Mutations in a minibinder against the methyltransferase UbiE

Target, ubiquinone/menaquinone biosynthesis C-methyltransferase UbiE: MHNYKHRQIKKQEIKEKYSRFARWYDAVEAIPEMLGLKKLRKRLVEKASGMVLETAVGTGKNLIYYSRDCDITVSDFCFPMLEVAVKKAKRLGLKARFVISDTENLAFCSGSFDTVVDSFGLCTFYDPIAALKEMGRVCNPNGRILLLEHGRSSREWLGRWQDLRADKHERQFGCRWNLEPPKLVAQSGLKVLSIQTTFFGIFYLIEAAPVIENKT

Starting binder: DMSPEEDFKAIAAFINALIKKARKDGEDSEEIDKLQKKFDKLLDAYKKGKVTEETLEQAFKILLKLIFR

Predicted starting complex, target first:
């Protein structure tokens, strides 16, 4: 049984790597978007409604897909990434609130959002379980948490290859690419409603909900 | 779940599309030719029914090099 592995680098070092590569990160993502990530991002945010929080917004690749009916707040730990997202939202004519916030300790009240969205943030968090617990906390009890994450491939030939290179990859990019998103979501106390995988089992599309206890 | 053969076929389709795009964009470089040659060897192994984990791994490495070239 492969448990969540603690990060090999410090939280501040992750922030520094992420910040340094902000513009480069946007350019590098252009090619994977051509390979079908646009469709996955559209499917992810199509389910978003009401008061929406997008954590780890990065360069704002999802922004174009939100319904104009959504009341959108976006956050990122990294100010340079958030600045890119701000510019993109202005170009799209999208009204959104922008907050610098650590997903592992979100600056929002419990139950504030109908939908919480995260894409490709999980591998960048120092404590992804803490981040997922915070997503659950700020989500309304009847709301949804929508995740598009990459992680360890369910195809063992690729998963083993990811494992062998994980420490080097994290040192270079600050991203832990062999996490297991469904297990992390379950370990955070969220109810997994659906899981879909694509791209050789690397991309995980997960719908989850906060656990609701009926106390009548 | 996909078989190894279905996985290879999918990787190959991405490789073909990316090479075609690179050549159309004027990226006819020695590196693209080298990747094409490596891919042709793997495609030959696939046609002979010889898809192994090594075959899949090598094909995926070619795909990543094309994506991040």
């Amino acid at each position: 049984m492969h448990n969540y592995k603690h990060r090999q680098i410090k939280k501040q070092e992750i922030k520094e790597k992420y910040s340094r590569f902000a513009r480069w990160y946007d350019a590098v993502e252009a090619i994977p978007e051509m390979l079908g990530l646009k469709k996955l991002r559209k499917r992810l945010v199509e389910k978003a409604s009401g008061m929406v929080l997008e954590t780890a917004v990065g360069t704002g690749k999802n922004l174009i897909y939100y319904s104009r009916d959504c009341d959108i707040t976006v956050s990122d730990f990294c100010f340079p990434m958030l600045e890119v997202a701000v510019k993109k939202a202005k170009r799209l004519g999208l009204k959104a609130r922008f907050v610098i916030s650590d997903t592992e300790n979100l600056a929002f009240c419990s139950g504030s959002f109908d939908t919480v969205v995260d894409s490709f943030g999980l591998c960048t968090f120092y404590d992804p379980i803490a981040a997922l617990k915070e997503m659950g906390r700020v989500c309304n009890p009847n709301g949804r948490i929508l995740l598009l994450e990459h992680g360890r491939s369910s195809r063992e030939w690729l998963g083993r290859w990811q494992d062998l290179r994980a420490d080097k990859h994290e040192r270079q990019f600050g991203c832990r690419w062999n996490l297991e998103p469904p297990k992390l979501v379950a370990q955070s106390g969220l109810k997994v409603l659906s899981i879909q995988t694509t791209f050789f089992g690397i991309f995980y599309l997960i719908e989850a909900a906060p656990v609701i206890e009926n106390k009548t | 779940d996909m078989s190894p053969e279905e996985d290879f076929k999918a990787i190959a389709a991405f490789i073909n599309a990316l090479i075609k795009k690179a050549r159309k964009d004027g990226e006819d470089s020695e590196e693209i030719d080298k990747l094409q040659k490596k891919f042709d060897k793997l495609l030959d192994a696939y046609k002979k029914g010889k898809v192994t984990e090594e075959t899949l791994e090598q094909a995926f490495k070619i795909l990543l090099k094309l994506i991040f070239r």

All structures and outcomes here are computed predictions, not experimental measurements.

(1) D7->E ranks worse than the starting design. In the binder's first helix, D7 lies against target R155 and forms a salt bridge with it, whereas the variant has no reliable pose. Glutamate keeps the charge but adds a methylene, so the site may depend on aspartate's shorter reach.

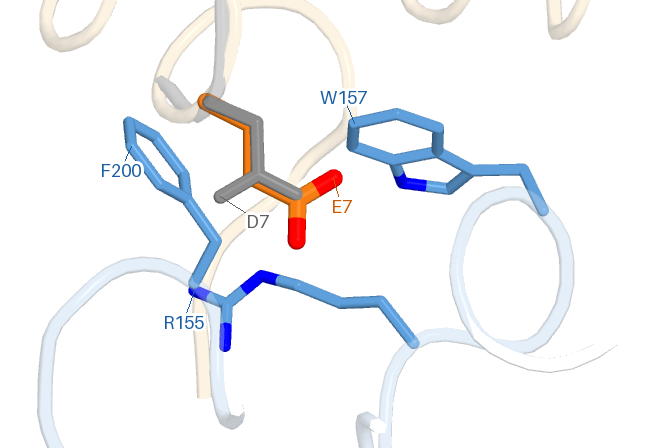
D7->E overlaid on the earlier pose near target R155, W157 and F200, with the old side chain gray, the new one orange and target residues blue. Dashes in these pictures mark polar contacts in a single prediction; the text follows the consensus of the predictions, so the two can differ.

(2) L56->K is a predicted loss. L56, in the binder's third helix, rests against target W157, and with lysine the complex cannot be modelled with confidence. A branched hydrocarbon probably suits this indole ring better than a flexible chain ending in a charge.

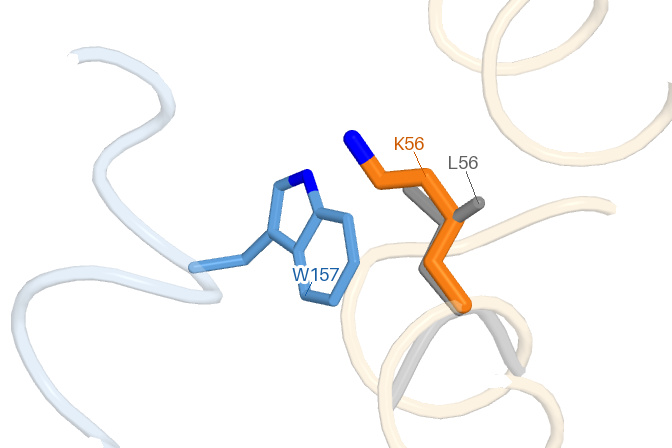
L56->K overlaid on the earlier pose beside target W157.

(3) K61->E ranks better and becomes the incumbent. K61, also in helix 3, makes no consistent contact with the target. Glutamate lies against target W161, hydrogen bonds to it and forms a salt bridge with target R165. Binder F60 loses its contact with target F199, but the new pairing of opposite charges appears to outweigh that.

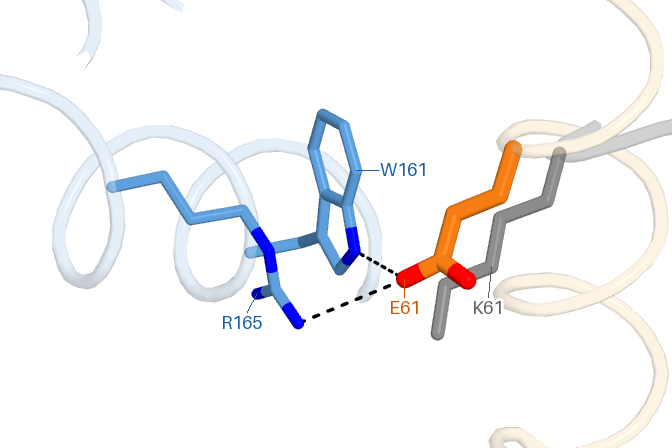
K61->E with target W161 and R165.

(4) Together, D7->N and I67->A give a large predicted loss. In the incumbent, D7 pairs with target R155 and hydrogen bonds to target W157, while I67, near the end of helix 3, touches target I31. The variant has no dependable pose. Asparagine removes a charge and alanine removes hydrophobic bulk, and their effects cannot be separated here.

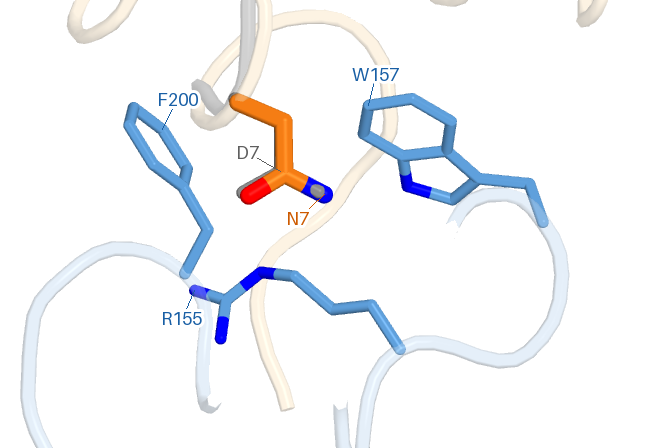
D7->N overlaid on the earlier pose near target R155, W157 and F200.

(5) F14->Y yields a predicted gain and is carried forward. F14, in helix 1, sits against target M34, L35, F199 and F200. Tyrosine keeps these contacts and adds a hydrogen bond to the backbone of M34. The likely benefit is that its hydroxyl finds a polar partner while the ring stays in its hydrophobic surroundings.

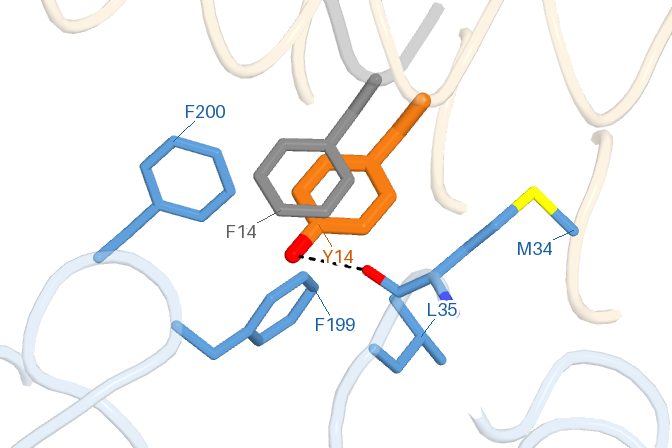
F14->Y with target M34, L35, F199 and F200.

(6) With E61->F, the design ranks worse. The hydrogen bond to target W161 and the salt bridge to target R165 disappear, and phenylalanine finds no lasting contact in their place. Binder E57 also loses touch with target W157. Despite the nearby tryptophan, this position seems to call for a carboxylate more than a ring.

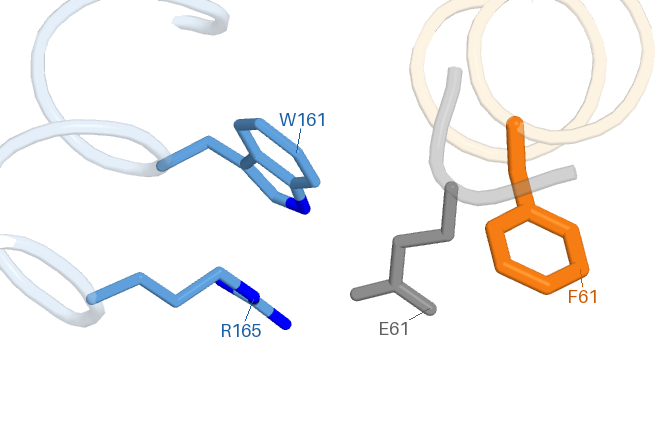
E61->F with target W161 and R165.

(7) K21->R leaves the ranking essentially unchanged, and the incumbent stays. K21, in helix 1, only grazes target A30 and I31. Arginine reaches target P32 and forms a salt bridge with target E33, while binder Y14 loses its packing against target M34. These changes may offset each other, so a new salt bridge need not improve a design.

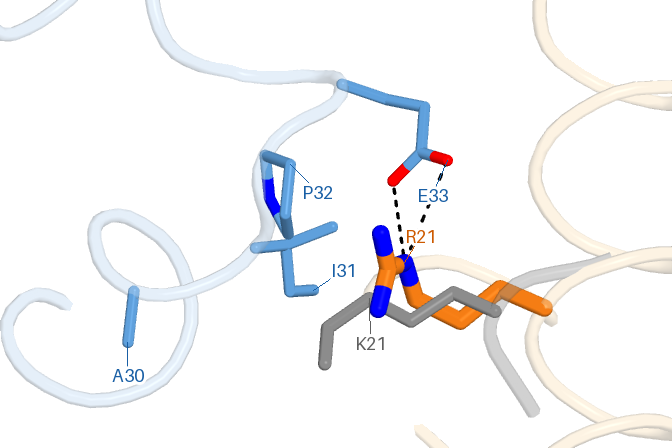
K21->R with target A30, I31, P32 and E33.

(8) D7->S ranks far worse. Serine cannot reproduce the aspartate's salt bridge to target R155, and no trustworthy pose remains to show whether the hydrogen bond to target W157 survives. This single mutation, taken with the glutamate variant, suggests that both charge and length matter at position 7.

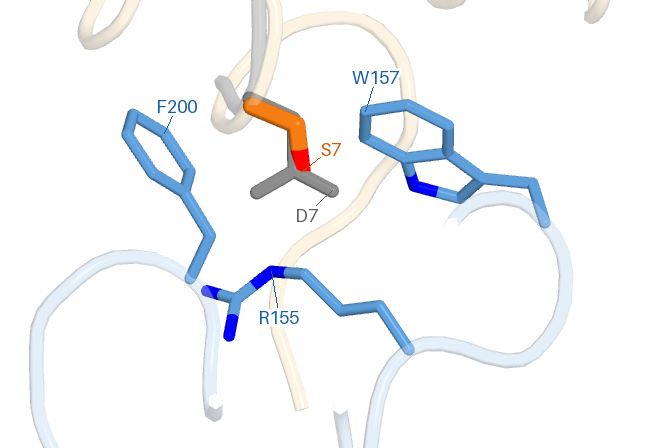
D7->S overlaid on the earlier pose near target R155, W157 and F200.

(9) Combining E53->R with I67->S produces a predicted loss. E53, in helix 3, lies against target W157 and forms a salt bridge with target R160, whereas arginine puts a like charge close to R160. Position 67 only brushes target A27 and V28 before the mutation, and those residues plus I31 after it. Binder E57 again loses contact with W157. Charge repulsion is a plausible cause, but neither mutation is tested alone.

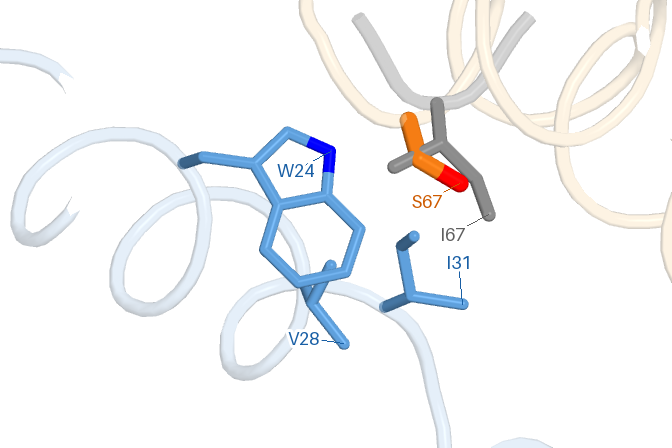
I67->S with target W24, V28 and I31.

(10) A large predicted loss follows E61->R, which leaves the binder without a confident placement. The mutation removes the carboxylate that engages target W161 and R165, and would bring a positive charge toward R165. Glutamate outranks lysine, phenylalanine and arginine here, consistent with a preference for negative charge.

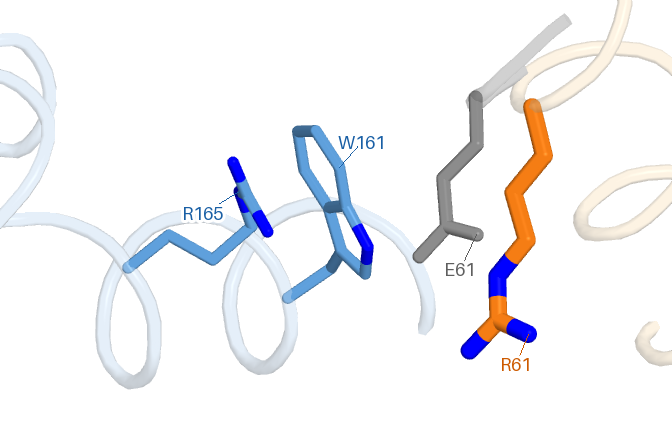
E61->R overlaid on the earlier pose near target W161 and R165.

(11) F60->W ranks better, giving a new incumbent. From helix 3, F60 contacts target W157, L158, W161, F200 and I202. Tryptophan retains them all and also reaches target F199, although binder L63 gives up its own contact with that residue. The larger ring probably fills this broad hydrophobic patch more completely.

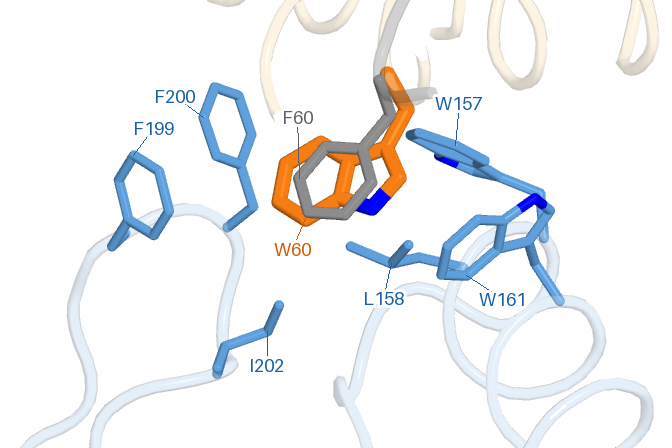
F60->W with target W157, L158, W161, F199, F200 and I202.

(12) W60->L ranks far worse. The tryptophan spans the patch from target W157 and W161 across to F199 and F200, and with leucine no reliable complex emerges. Leucine is hydrophobic too, so the loss suggests a need for size and a flat aromatic face, in line with tryptophan's advantage over phenylalanine.

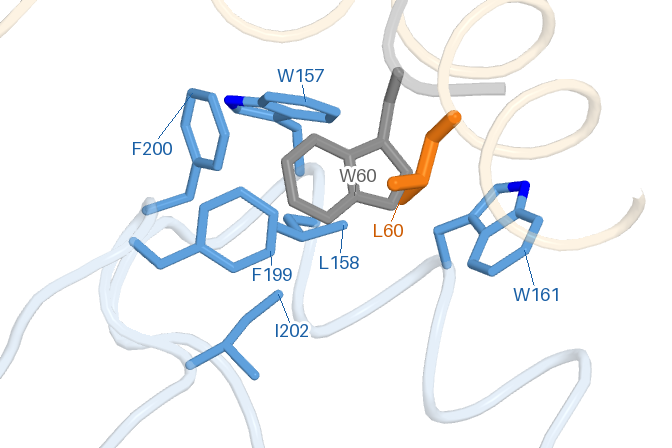
W60->L overlaid on the earlier pose near target W157, L158, W161, F199, F200 and I202.

(13) The pair A10->E and K21->R brings a predicted gain, and both mutations enter the incumbent. A10, in helix 1, touches target F200. Glutamate keeps that contact and joins binder D7 in forming a salt bridge with target R155. K21 has no stable partner, whereas arginine lies against target P32 and E33 and pairs with the charge of E33. K21->R alone made little difference in variant 7, which hints at a role for E10. However, that comparison precedes F60->W and A10->E is never tested alone, so the gain belongs to the pair.

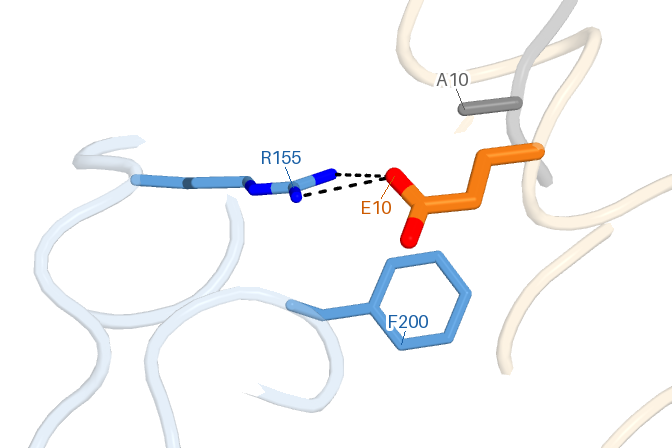
A10->E with target R155 and F200.

(14) I67->M ranks about level with the incumbent and is not kept. Isoleucine contacts target I31, while methionine settles against target M34 and F199 instead. One hydrophobic contact appears to substitute for another, suggesting some latitude in side-chain shape at this end of helix 3.

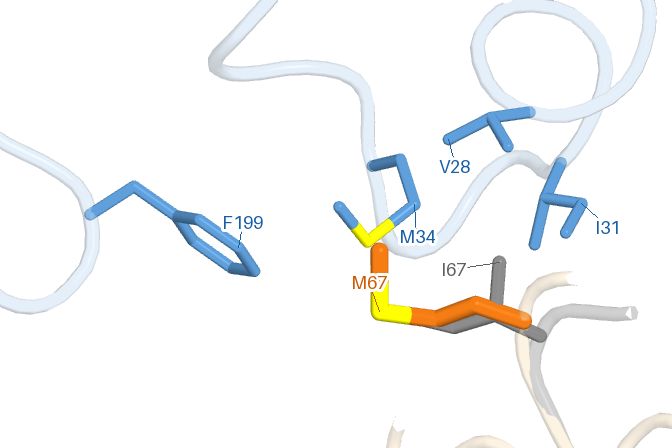
I67->M with target V28, I31, M34 and F199.

(15) D7->R with I11->M results in a large predicted loss. In the incumbent, D7 engages target R155 and W157, and I11, a turn along helix 1, fits against target W157 and F200. The variant cannot be placed with confidence. A positive charge facing R155 would be unfavorable, which fits the other losses at position 7, but the methionine's share is unknown.

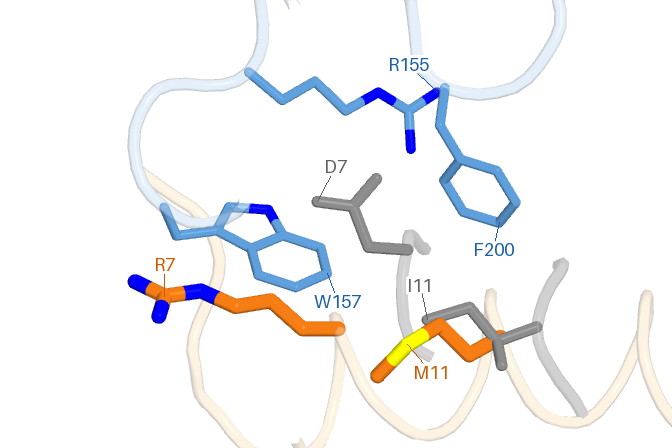
D7->R and I11->M overlaid on the earlier pose near target R155, W157 and F200.

The best design overall is variant 13, which carries A10->E, F14->Y, K21->R, F60->W and K61->E. It ranks far better than the start, and its interface is predicted with confidence.

Final binder: DMSPEEDFKEIAAYINALIKRARKDGEDSEEIDKLQKKFDKLLDAYKKGKVTEETLEQAWEILLKLIFR

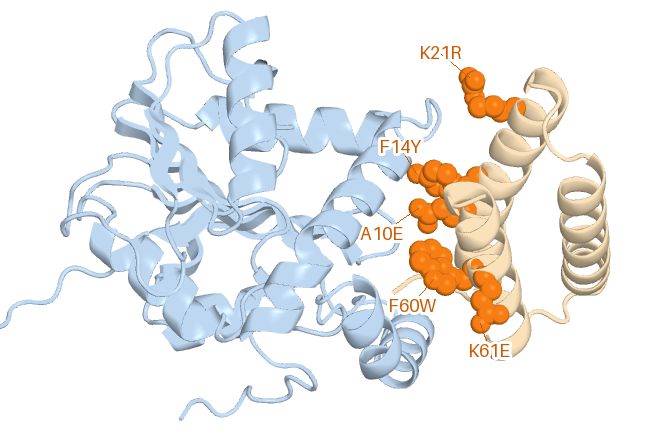
The whole final complex, with the target pale blue, the binder pale orange and side chains that differ from the start as orange spheres.

Against this target, the predictions favor a hydrophobic center supplied by binder helices 1 and 3. Position 60 does best with tryptophan, covering target W157, L158, W161, F199, F200 and I202. Position 14 favors tyrosine over phenylalanine beside target M34, F199 and F200, although its backbone hydrogen bond is not seen in the final model. Binder I11 and L56 lie against target W157, and position 67 accepts isoleucine or methionine. Binder L63, L64 and F68 add nonpolar contacts but are untested.

Around this center, the predictions favor acidic side chains facing the target's arginines: aspartate specifically at 7 for R155, and glutamate at 61 for R165 and W161. Binder E53 opposite target R160, E10 opposite target R155 and R21 opposite target E33 follow the same charge matching, though none is shown to help on its own. They disfavor lengthening or neutralizing D7, placing positive charge near the target's arginines, putting lysine at 56 or phenylalanine at 61, and shrinking the aromatic residue at 60 to leucine.